# Editing a minibinder against a bacterial CapA domain protein

Our starting design is a 64-residue minibinder that lays its strands alongside those of its target, a bacterial capsule synthesis protein CapA domain-containing protein. All the structures and outcomes here are computed, and none has been measured in an experiment.

Target sequence: MHVRRRNDRERNRPGVSLLEDFSEKTINLIGEKVKKLKKKGDVLVISIHWGKNWGYGVPAEQREFAQRLIDEAGVDIIHGHSSHHVKGIEVYRGKLIIYGCGDFMNDYEGIVGHKEFRPDLTLMYFVSMDPSSGKLTSLRMTPMQIKYFRLNYALREGELWMAETLSREGKEFGTRADALEDNTLGLECN

Starting binder: MRVLRIALFVVVVSEDEDEDDELQVQGFVIRPDGSIREFEFRRRGEEVRTKRRAYVMAELEDEE

Folding the sequences together gives this model.
Amino acid sequence: MHVRRRNDRERNRPGVSLLEDFSEKTINLIGEKVKKLKKKGDVLVISIHWGKNWGYGVPAEQREFAQRLIDEAGVDIIHGHSSHHVKGIEVYRGKLIIYGCGDFMNDYEGIVGHKEFRPDLTLMYFVSMDPSSGKLTSLRMTPMQIKYFRLNYALREGELWMAETLSREGKEFGTRADALEDNTLGLECN
Amino acid sequence: MRVLRIALFVVVVSEDEDEDDELQVQGFVIRPDGSIREFEFRRRGEEVRTKRRAYVMAELEDEE
Repeated sequence: MHVRRRNDRERNRPGVSLLEDFSEKTINLIGEKVKKLKKKGDVLVISIHWGKNWGYGVPAEQREFAQRLIDEAGVDIIHGHSSHHVKGIEVYRGKLIIYGCGDFMNDYEGIVGHKEFRPDLTLMYFVSMDPSSGKLTSLRMTPMQIKYFRLNYALREGELWMAETLSREGKEFGTRADALEDNTLGLECN
Repeated sequence: MRVLRIALFVVVVSEDEDEDDELQVQGFVIRPDGSIREFEFRRRGEEVRTKRRAYVMAELEDEE
């Protein structure tokens, strides 16, 4: 049985909850919300806008914050974004942290001055996990390329570029990506 | 044995980007029946109608 849900309703909510930084206050605010909503058997995905639009760096403060969300706030998957390109991937205590995912779809092409990051290349992330533990069982990724406002499968060159880039940036986290023969990448932990 | 399969992606709909250090959070609570409940936090309580949104699709399957 397949259930497909989208968050196709957005609500204007004047903020009583402010997230200012990677502080313990922010972790506690998220944790309190999660405690009210997450029940036994539930899986929690946090999609978080953080960091810079360009650059692969993951500051120690950001990494510590991500790990504390998993340890203290009931988070099972962290889906980081802001960068217009992919960043490294960590598996922390068996749980997935994506530090930057790039733009799966955007309405602009040819971002000036940043072609070395390949903003035309992106990934769709397909996570498989054990819902009872929240632990990752596999991550497959499909490289895509935006051209003429259309999303296309990447050519082999783009697939290999993505695998190399994820492996380079994942080294500090003990992960790498292998380009497979079915036009996907598989995540491996070292 | 049950496996949860999740697809994750971000759509950007405008060249007017949020500031680099703007912290925004979308949460997705995925229940055993596959339904998803969403919550949000913003840095300054601004409207959620921003230039980028994360999307989650989930499917629960029994393994053989």

The binder's first strand forms backbone hydrogen bonds with the target's Tyr125, Val127 and Met129, while its second pairs with the target strand running from Val43 to His49. Between the two, an acidic binder loop passes the target's Lys52 and Asn53. The binder's Phe39 and Phe41 rest against a target helix around Lys33.

Each candidate is compared with the parent, meaning the best design so far. All edits are to the binder.

## Ala7Ile/Ile36Thr

Suppose someone swaps in Ala7Ile/Ile36Thr. Is that an upgrade for predicted binding? No, it is more of a wash.

In the binder's first strand, Ala7 touches the target's Phe126, and the larger isoleucine reaches Met124 as well. Position 36, in the third strand, has no lasting contact with either side chain. The added hydrophobic contact brings no clear benefit, and the parent stays.

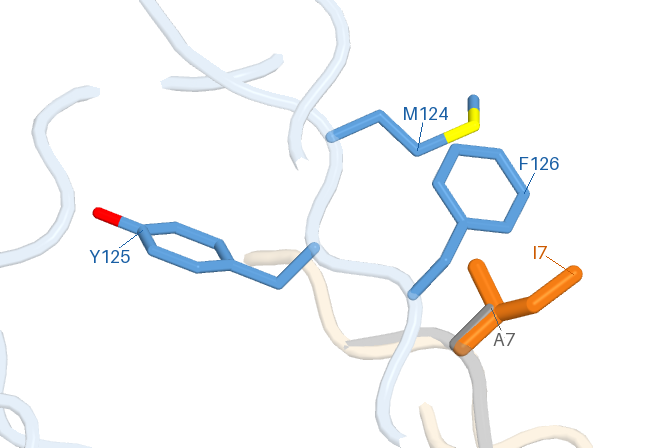
Ala7Ile beside the target's Met124, Tyr125 and Phe126, with the old side chain gray, the new one orange and target residues blue. These views use one predicted model apiece and draw its polar contacts as dashes; the text counts only contacts that most of the models share.

## Ile6Val/Ile36Val

Can the Ile6Val/Ile36Val candidate out-bind the parent? No, the prediction is a tie.

Shortening the binder's Ile6 gives up packing against the target's Met129 but preserves the backbone hydrogen bond to Val127. Position 36 remains out of contact. Strand pairing may matter more at position 6 than one extra carbon does.

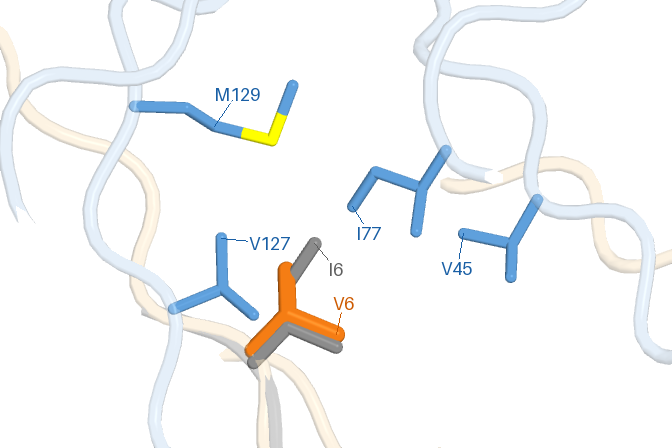
Ile6Val with the target's Val45, Ile77, Val127 and Met129.

## Asp20Asn/Phe41Tyr

Does Asp20Asn/Phe41Tyr make the binder less effective? No, it is predicted to bind about equally well.

In the acidic loop, Asp20 leans on the target's Lys52, whereas neutral asparagine touches Asn53 and makes a backbone hydrogen bond to His49. Tyrosine at binder position 41 keeps the phenylalanine's contacts with the target's Leu19, Leu29 and Lys33, but loses Ser17 and Ile30. The surviving ring packing is apparently enough.

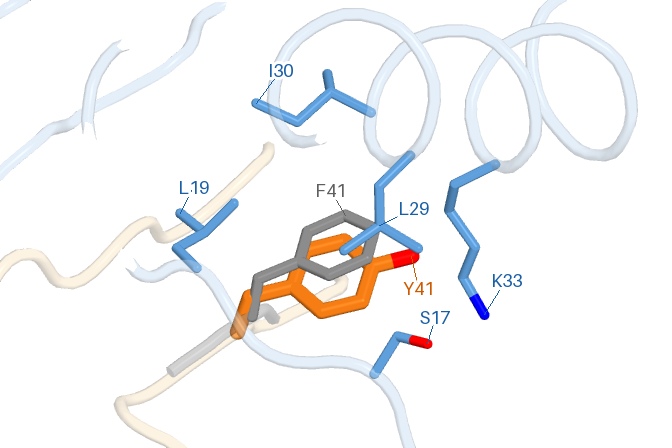
Phe41Tyr among the target's Ser17, Leu19, Leu29, Ile30 and Lys33.

## Phe9Leu/Glu17Asp

What would you expect Phe9Leu/Glu17Asp to do to binding strength? Probably nothing, going by the prediction.

The binder's Phe9, in the first strand, lies against the target's Phe104 and Met124, and leucine holds on to Phe104 alone. In the loop, Glu17 hydrogen-bonds to the target's Asn53 and His84, links that the shorter aspartate drops. The tie suggests that these lost contacts contribute little.

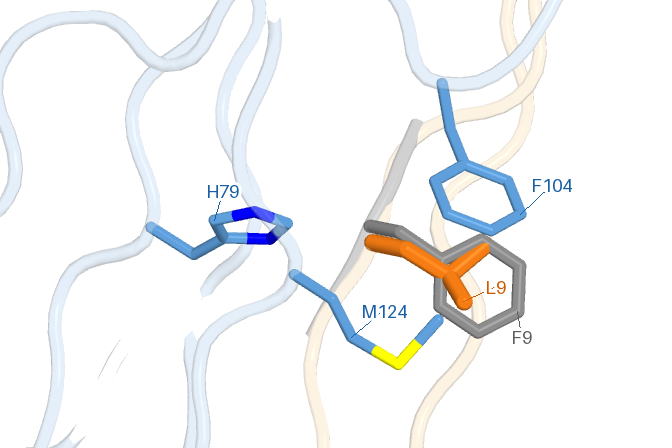
Phe9Leu near the target's His79, Phe104 and Met124.

## Val11Lys/Glu17Gly

Would swapping in Val11Lys/Glu17Gly be an upgrade? No, computed binding stays about level.

Lysine at binder position 11 touches the target's Met105 as valine does, plausibly through the hydrocarbon part of its side chain. Glycine at 17 removes the hydrogen bonds to the target's Asn53 and His84, a further sign that the binder can manage without them.

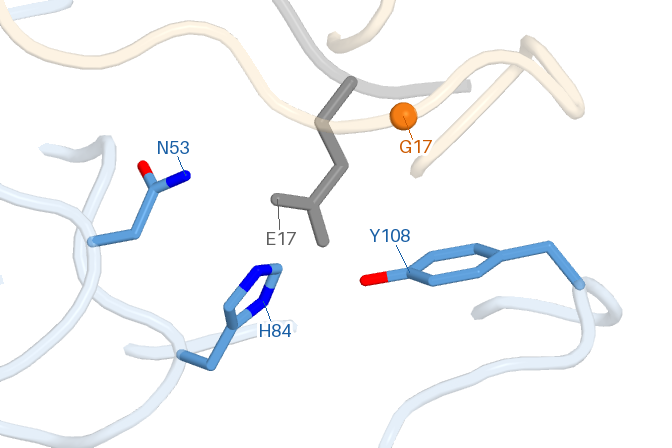
Glu17Gly with the target's Asn53, His84 and Tyr108.

## Leu8Phe/Leu60Met

Can Leu8Phe/Leu60Met beat the parent? No, the two are modelled as roughly even.

The binder's Leu8 packs against the target's His79 and pairs with Tyr125 through its backbone. Phenylalanine does both and also reaches Val45, Ile77 and Val127. In the binder's last strand, Met60 settles against the target's Pro131, which leucine only grazes. The contacts do not explain why this extra packing earns nothing.

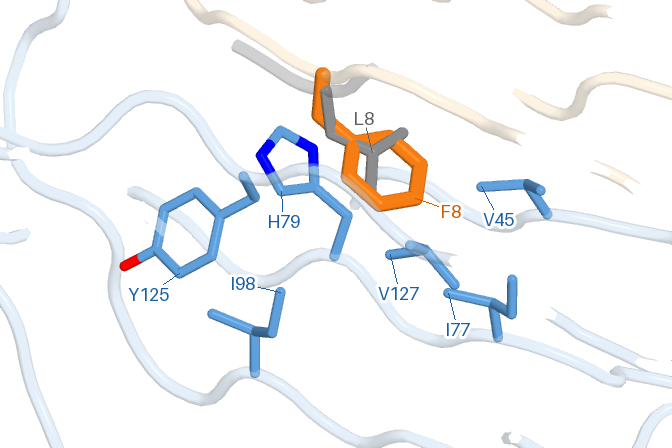
Leu8Phe among the target's Val45, Ile77, His79, Ile98, Tyr125 and Val127.

## Glu17Pro/Val48Ala

Does Glu17Pro/Val48Ala leave the binder less effective? No, its predicted binding is much the same.

Proline at 17 engages the target's Asn53 and His84 through the backbone and rests its ring on Tyr108. Binder position 48, in the fourth strand, has no persistent contact before or after. Three quite different replacements for Glu17 have now appeared in ties, so this loop position looks permissive.

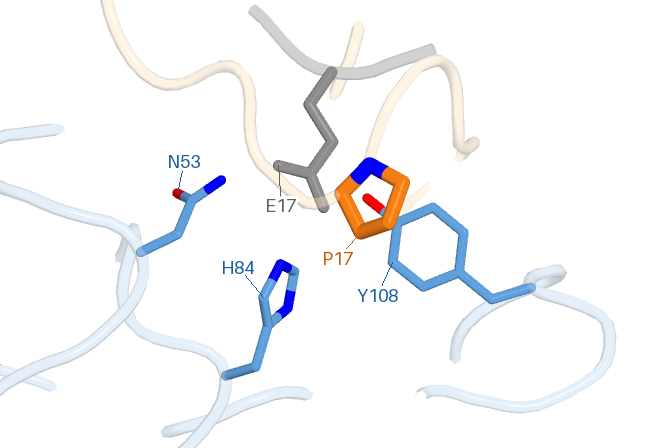
Glu17Pro near the target's Asn53, His84 and Tyr108, with the old binder overlaid on the new pose.

## Arg5His/Ala54Pro

What should Arg5His/Ala54Pro do to binding, if anything? It is predicted to strengthen it.

Histidine at binder position 5 preserves the arginine's hydrogen bond to the target's Ser128. In the last strand, Ala54 only brushes the target's Ser47 and His79, while proline packs against Ser47. Nearby, the binder's Val56 gains contact with the target's Val45, and its Phe28 loses that packing.

Proline restricts the backbone and may help seat this strand, though the two edits cannot be credited separately. Both carry forward into the new parent.

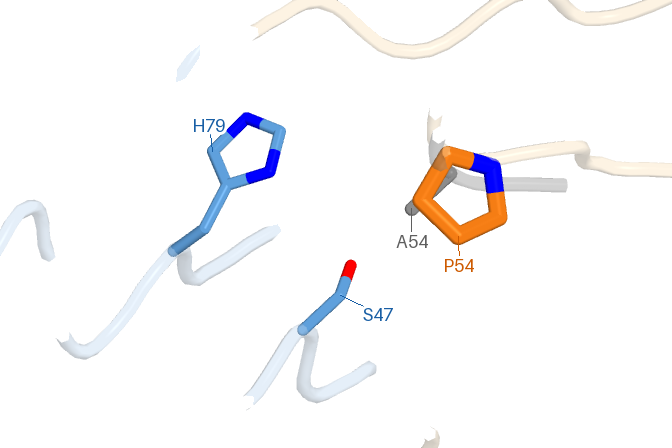
Ala54Pro beside the target's Ser47 and His79.

## Ile6Val/Leu23Phe

Suppose we try Ile6Val/Leu23Phe. Is that a step up? No, predicted binding hardly moves.

Val6 again keeps the backbone bond to the target's Val127. Just before the binder's second strand, Leu23 touches the target's Leu19, Asp21, Phe22 and Ile48. Phenylalanine gives up Leu19 and adds Thr26, Trp50 and Phe65. This partly aromatic patch seems to accept a ring without rewarding it.

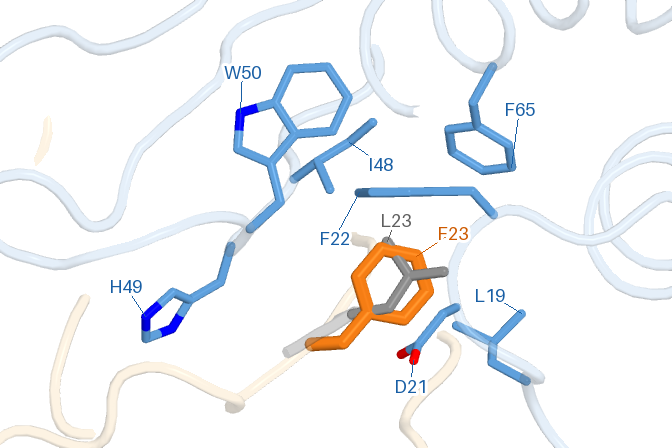
Leu23Phe with the target's Leu19, Asp21, Phe22, Ile48, His49, Trp50 and Phe65.

## Val11Lys/Pro32Arg

Can the Val11Lys/Pro32Arg candidate bind more tightly than the parent? No, they tie in the prediction.

Here the binder's Val11 only skims the target's Phe104 and Met105, and lysine packs on Met105. In the loop after the second strand, Arg32 touches the target's Gly41 just as proline does. Neither new positive charge forms a salt bridge, which may be why little changes.

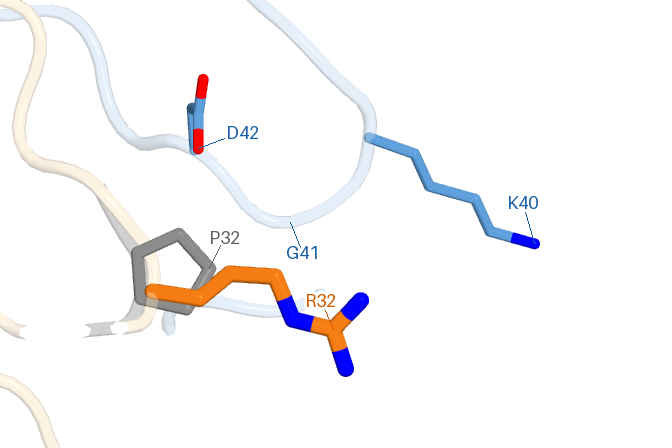
Pro32Arg next to the target's Lys40, Gly41 and Asp42.

## Val3Ile/Glu19Asp

Does Val3Ile/Glu19Asp make the binder less effective? No, it is predicted to be more effective.

The binder's Glu19 has no stable partner on the target. Aspartate, one carbon shorter, hydrogen-bonds to the target's His49 and Asn53 and packs against His49. Early in the first strand, Ile3 trades valine's packing on the target's Ser128 for glancing contacts around it.

A short carboxylate held between polar side chains is the likelier source of the gain, but no candidate tests it alone. Both edits join the parent.

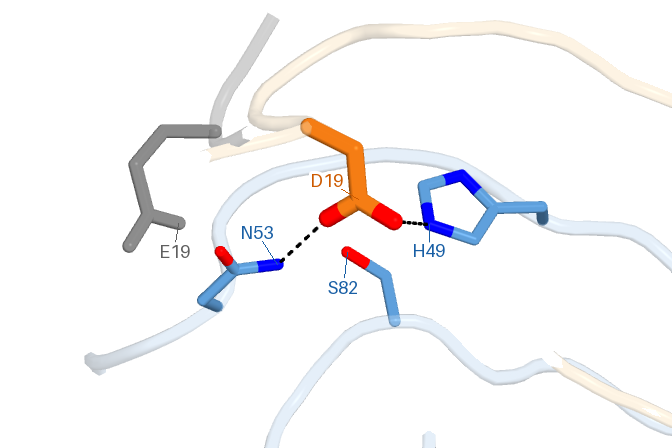
Glu19Asp with the target's His49, Asn53 and Ser82.

## Leu8Asn/Ala58Asp

What would you expect of Leu8Asn/Ala58Asp? It is predicted to weaken binding a great deal.

With asparagine at position 8, the binder loses both its packing on the target's His79 and its backbone bond to Tyr125. The pose shifts, and the binder's Leu4 comes away from the target's Val43 and Met129. Position 58, in the last strand, has no steady contact as alanine or aspartate.

A polar amide probably suits the largely hydrophobic surroundings of position 8 poorly, although Asp58 could also unsettle the binder's fold. The parent stays.

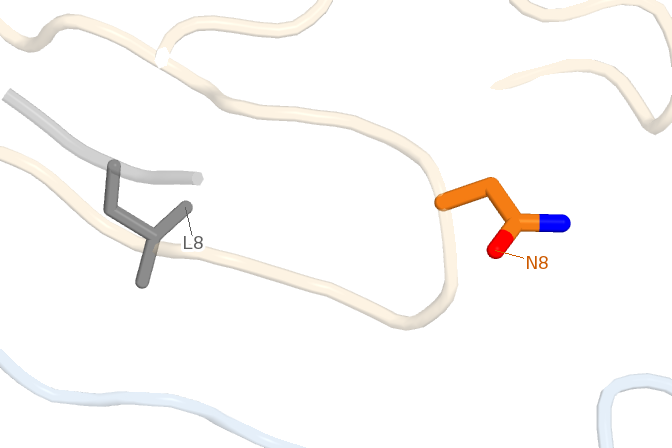
Leu8Asn with the old binder overlaid on the new pose and no target residue close enough to draw.

## Val10Thr/Val48Ser

Would Val10Thr/Val48Ser be an upgrade for predicted binding? No, a downgrade.

In the first strand, Val10 packs against the target's His81 and Cys101. Threonine swaps a methyl for a hydroxyl, losing Cys101 and gaining a hydrogen bond to His79, while the backbone bond to Phe104 survives.

In this parent, the binder's Val48 pairs with the target's Val16 and touches Leu18, and serine does neither. The pose shifts, and the binder's Asp21 loses its salt bridge to the target's Lys52. Either move toward polarity could be responsible.

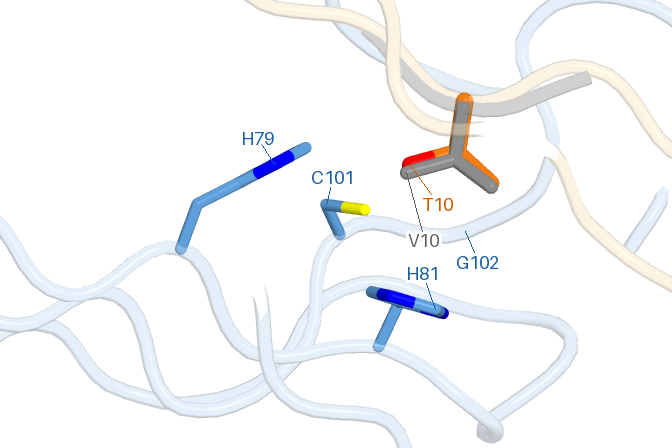
Val10Thr among the target's His79, His81, Cys101 and Gly102.

## Val10Thr/Thr50Ser

Can Val10Thr/Thr50Ser out-bind the parent? No, it is predicted to fall short.

Thr10 makes the same trade of the target's Cys101 for His79. Serine at binder loop position 50 loses the threonine's backbone bond to the target's Pro14. Two setbacks cast suspicion on a hydroxyl at position 10, but both candidates also lose a backbone link to the target's Pro14–Val16 stretch, so the cause remains open.

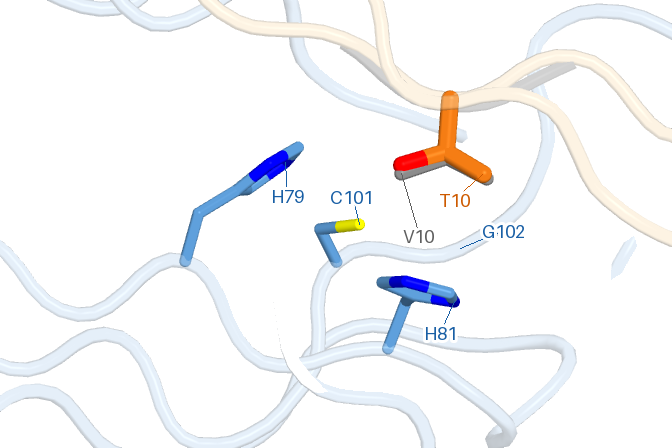
Val10Thr in this candidate, with the target's His79, His81, Cys101 and Gly102.

## Leu8Phe/Glu47Lys

Does Leu8Phe/Glu47Lys render the binder less effective? Yes, its modelled binding is weaker.

Phe8 retains the leucine's links to the target's His79 and Tyr125 and adds Ile77, Ile98 and Val127. In the fourth strand, Glu47 rests on the target's Gly15 and Val16, whereas lysine leaves them and just grazes Arg11, another positive residue. Since Leu8Phe appears in an earlier tie, the charge reversal is the likelier culprit, though that comparison uses a different parent and partner edit.

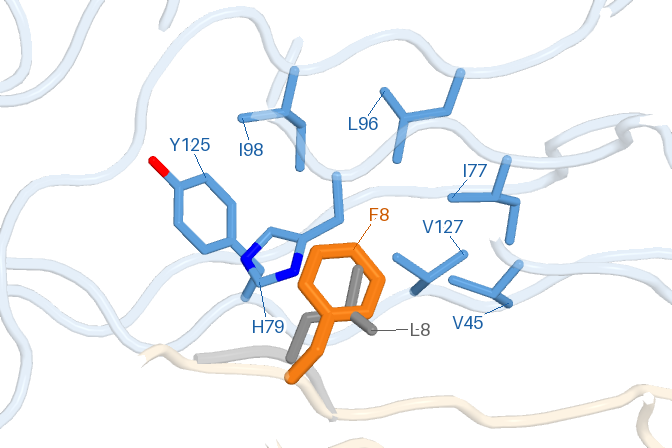
Leu8Phe with the target's Val45, Ile77, His79, Leu96, Ile98, Tyr125 and Val127.

## Phe9Trp/Asp20Pro

What is Phe9Trp/Asp20Pro likely to do to binding strength? The prediction is that it weakens it.

Trp9 keeps the phenylalanine's target partners, Phe104 and Met124. The binder's Asp20 packs on the target's Lys52 and hydrogen-bonds to the Asn53 backbone, but proline only brushes Gly51 and Lys52. The pose shifts, and the binder's Asp19 loses its bonds to the target's His49 and Asn53. Proline may be distorting the loop, though the bulkier tryptophan could contribute.

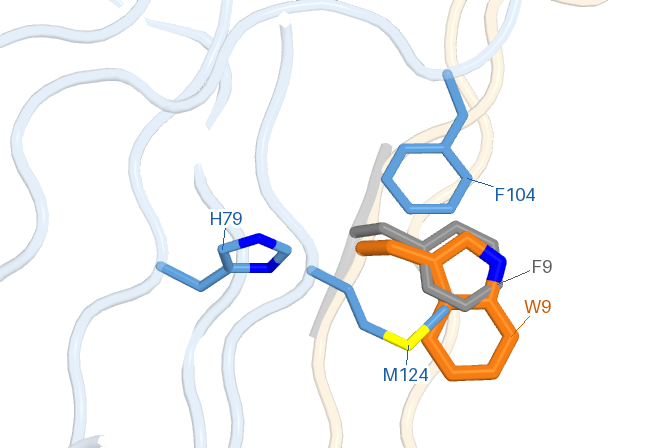
Phe9Trp near the target's His79, Phe104 and Met124.

## The final design

The best design carries Val3Ile/Arg5His/Glu19Asp/Ala54Pro. It is predicted to bind better than the start, with a confidently modelled interface.

Final binder: MRILHIALFVVVVSEDEDDDDELQVQGFVIRPDGSIREFEFRRRGEEVRTKRRPYVMAELEDEE

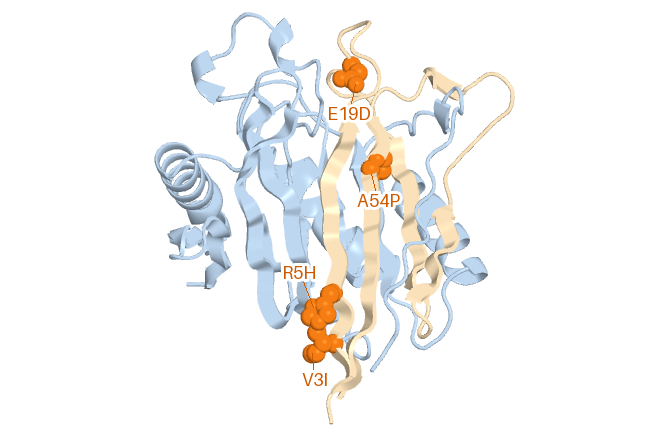
The final complex, with the target pale blue, the binder pale orange and side chains that differ from the start shown as orange spheres.

## What this target wants

The predictions favor a binder that pairs its backbone with the target's Tyr125–Met129 and Val43–His49 segments and also holds the stretch around Val16. They favor hydrophobic side chains at binder positions 8 and 10, with Phe39 and an aromatic residue at 41 against the target's helix.

In the binder's acidic loop, the preferred arrangement has Asp19 at the target's His49 and Asn53, with Asp20 and Asp21 beside Lys52. The best design also places the binder's Pro54 against the target's Ser47 and its His5 at Ser128. Binder positions 6, 11, 17 and 36 look tolerant, and extra bulk at 7 or 23 shows no clear benefit.

The predictions argue against polar replacements at binder positions 8, 10 and 48, serine at 50, lysine at 47 and proline at 20, with the caveat that each is only ever tested alongside another edit.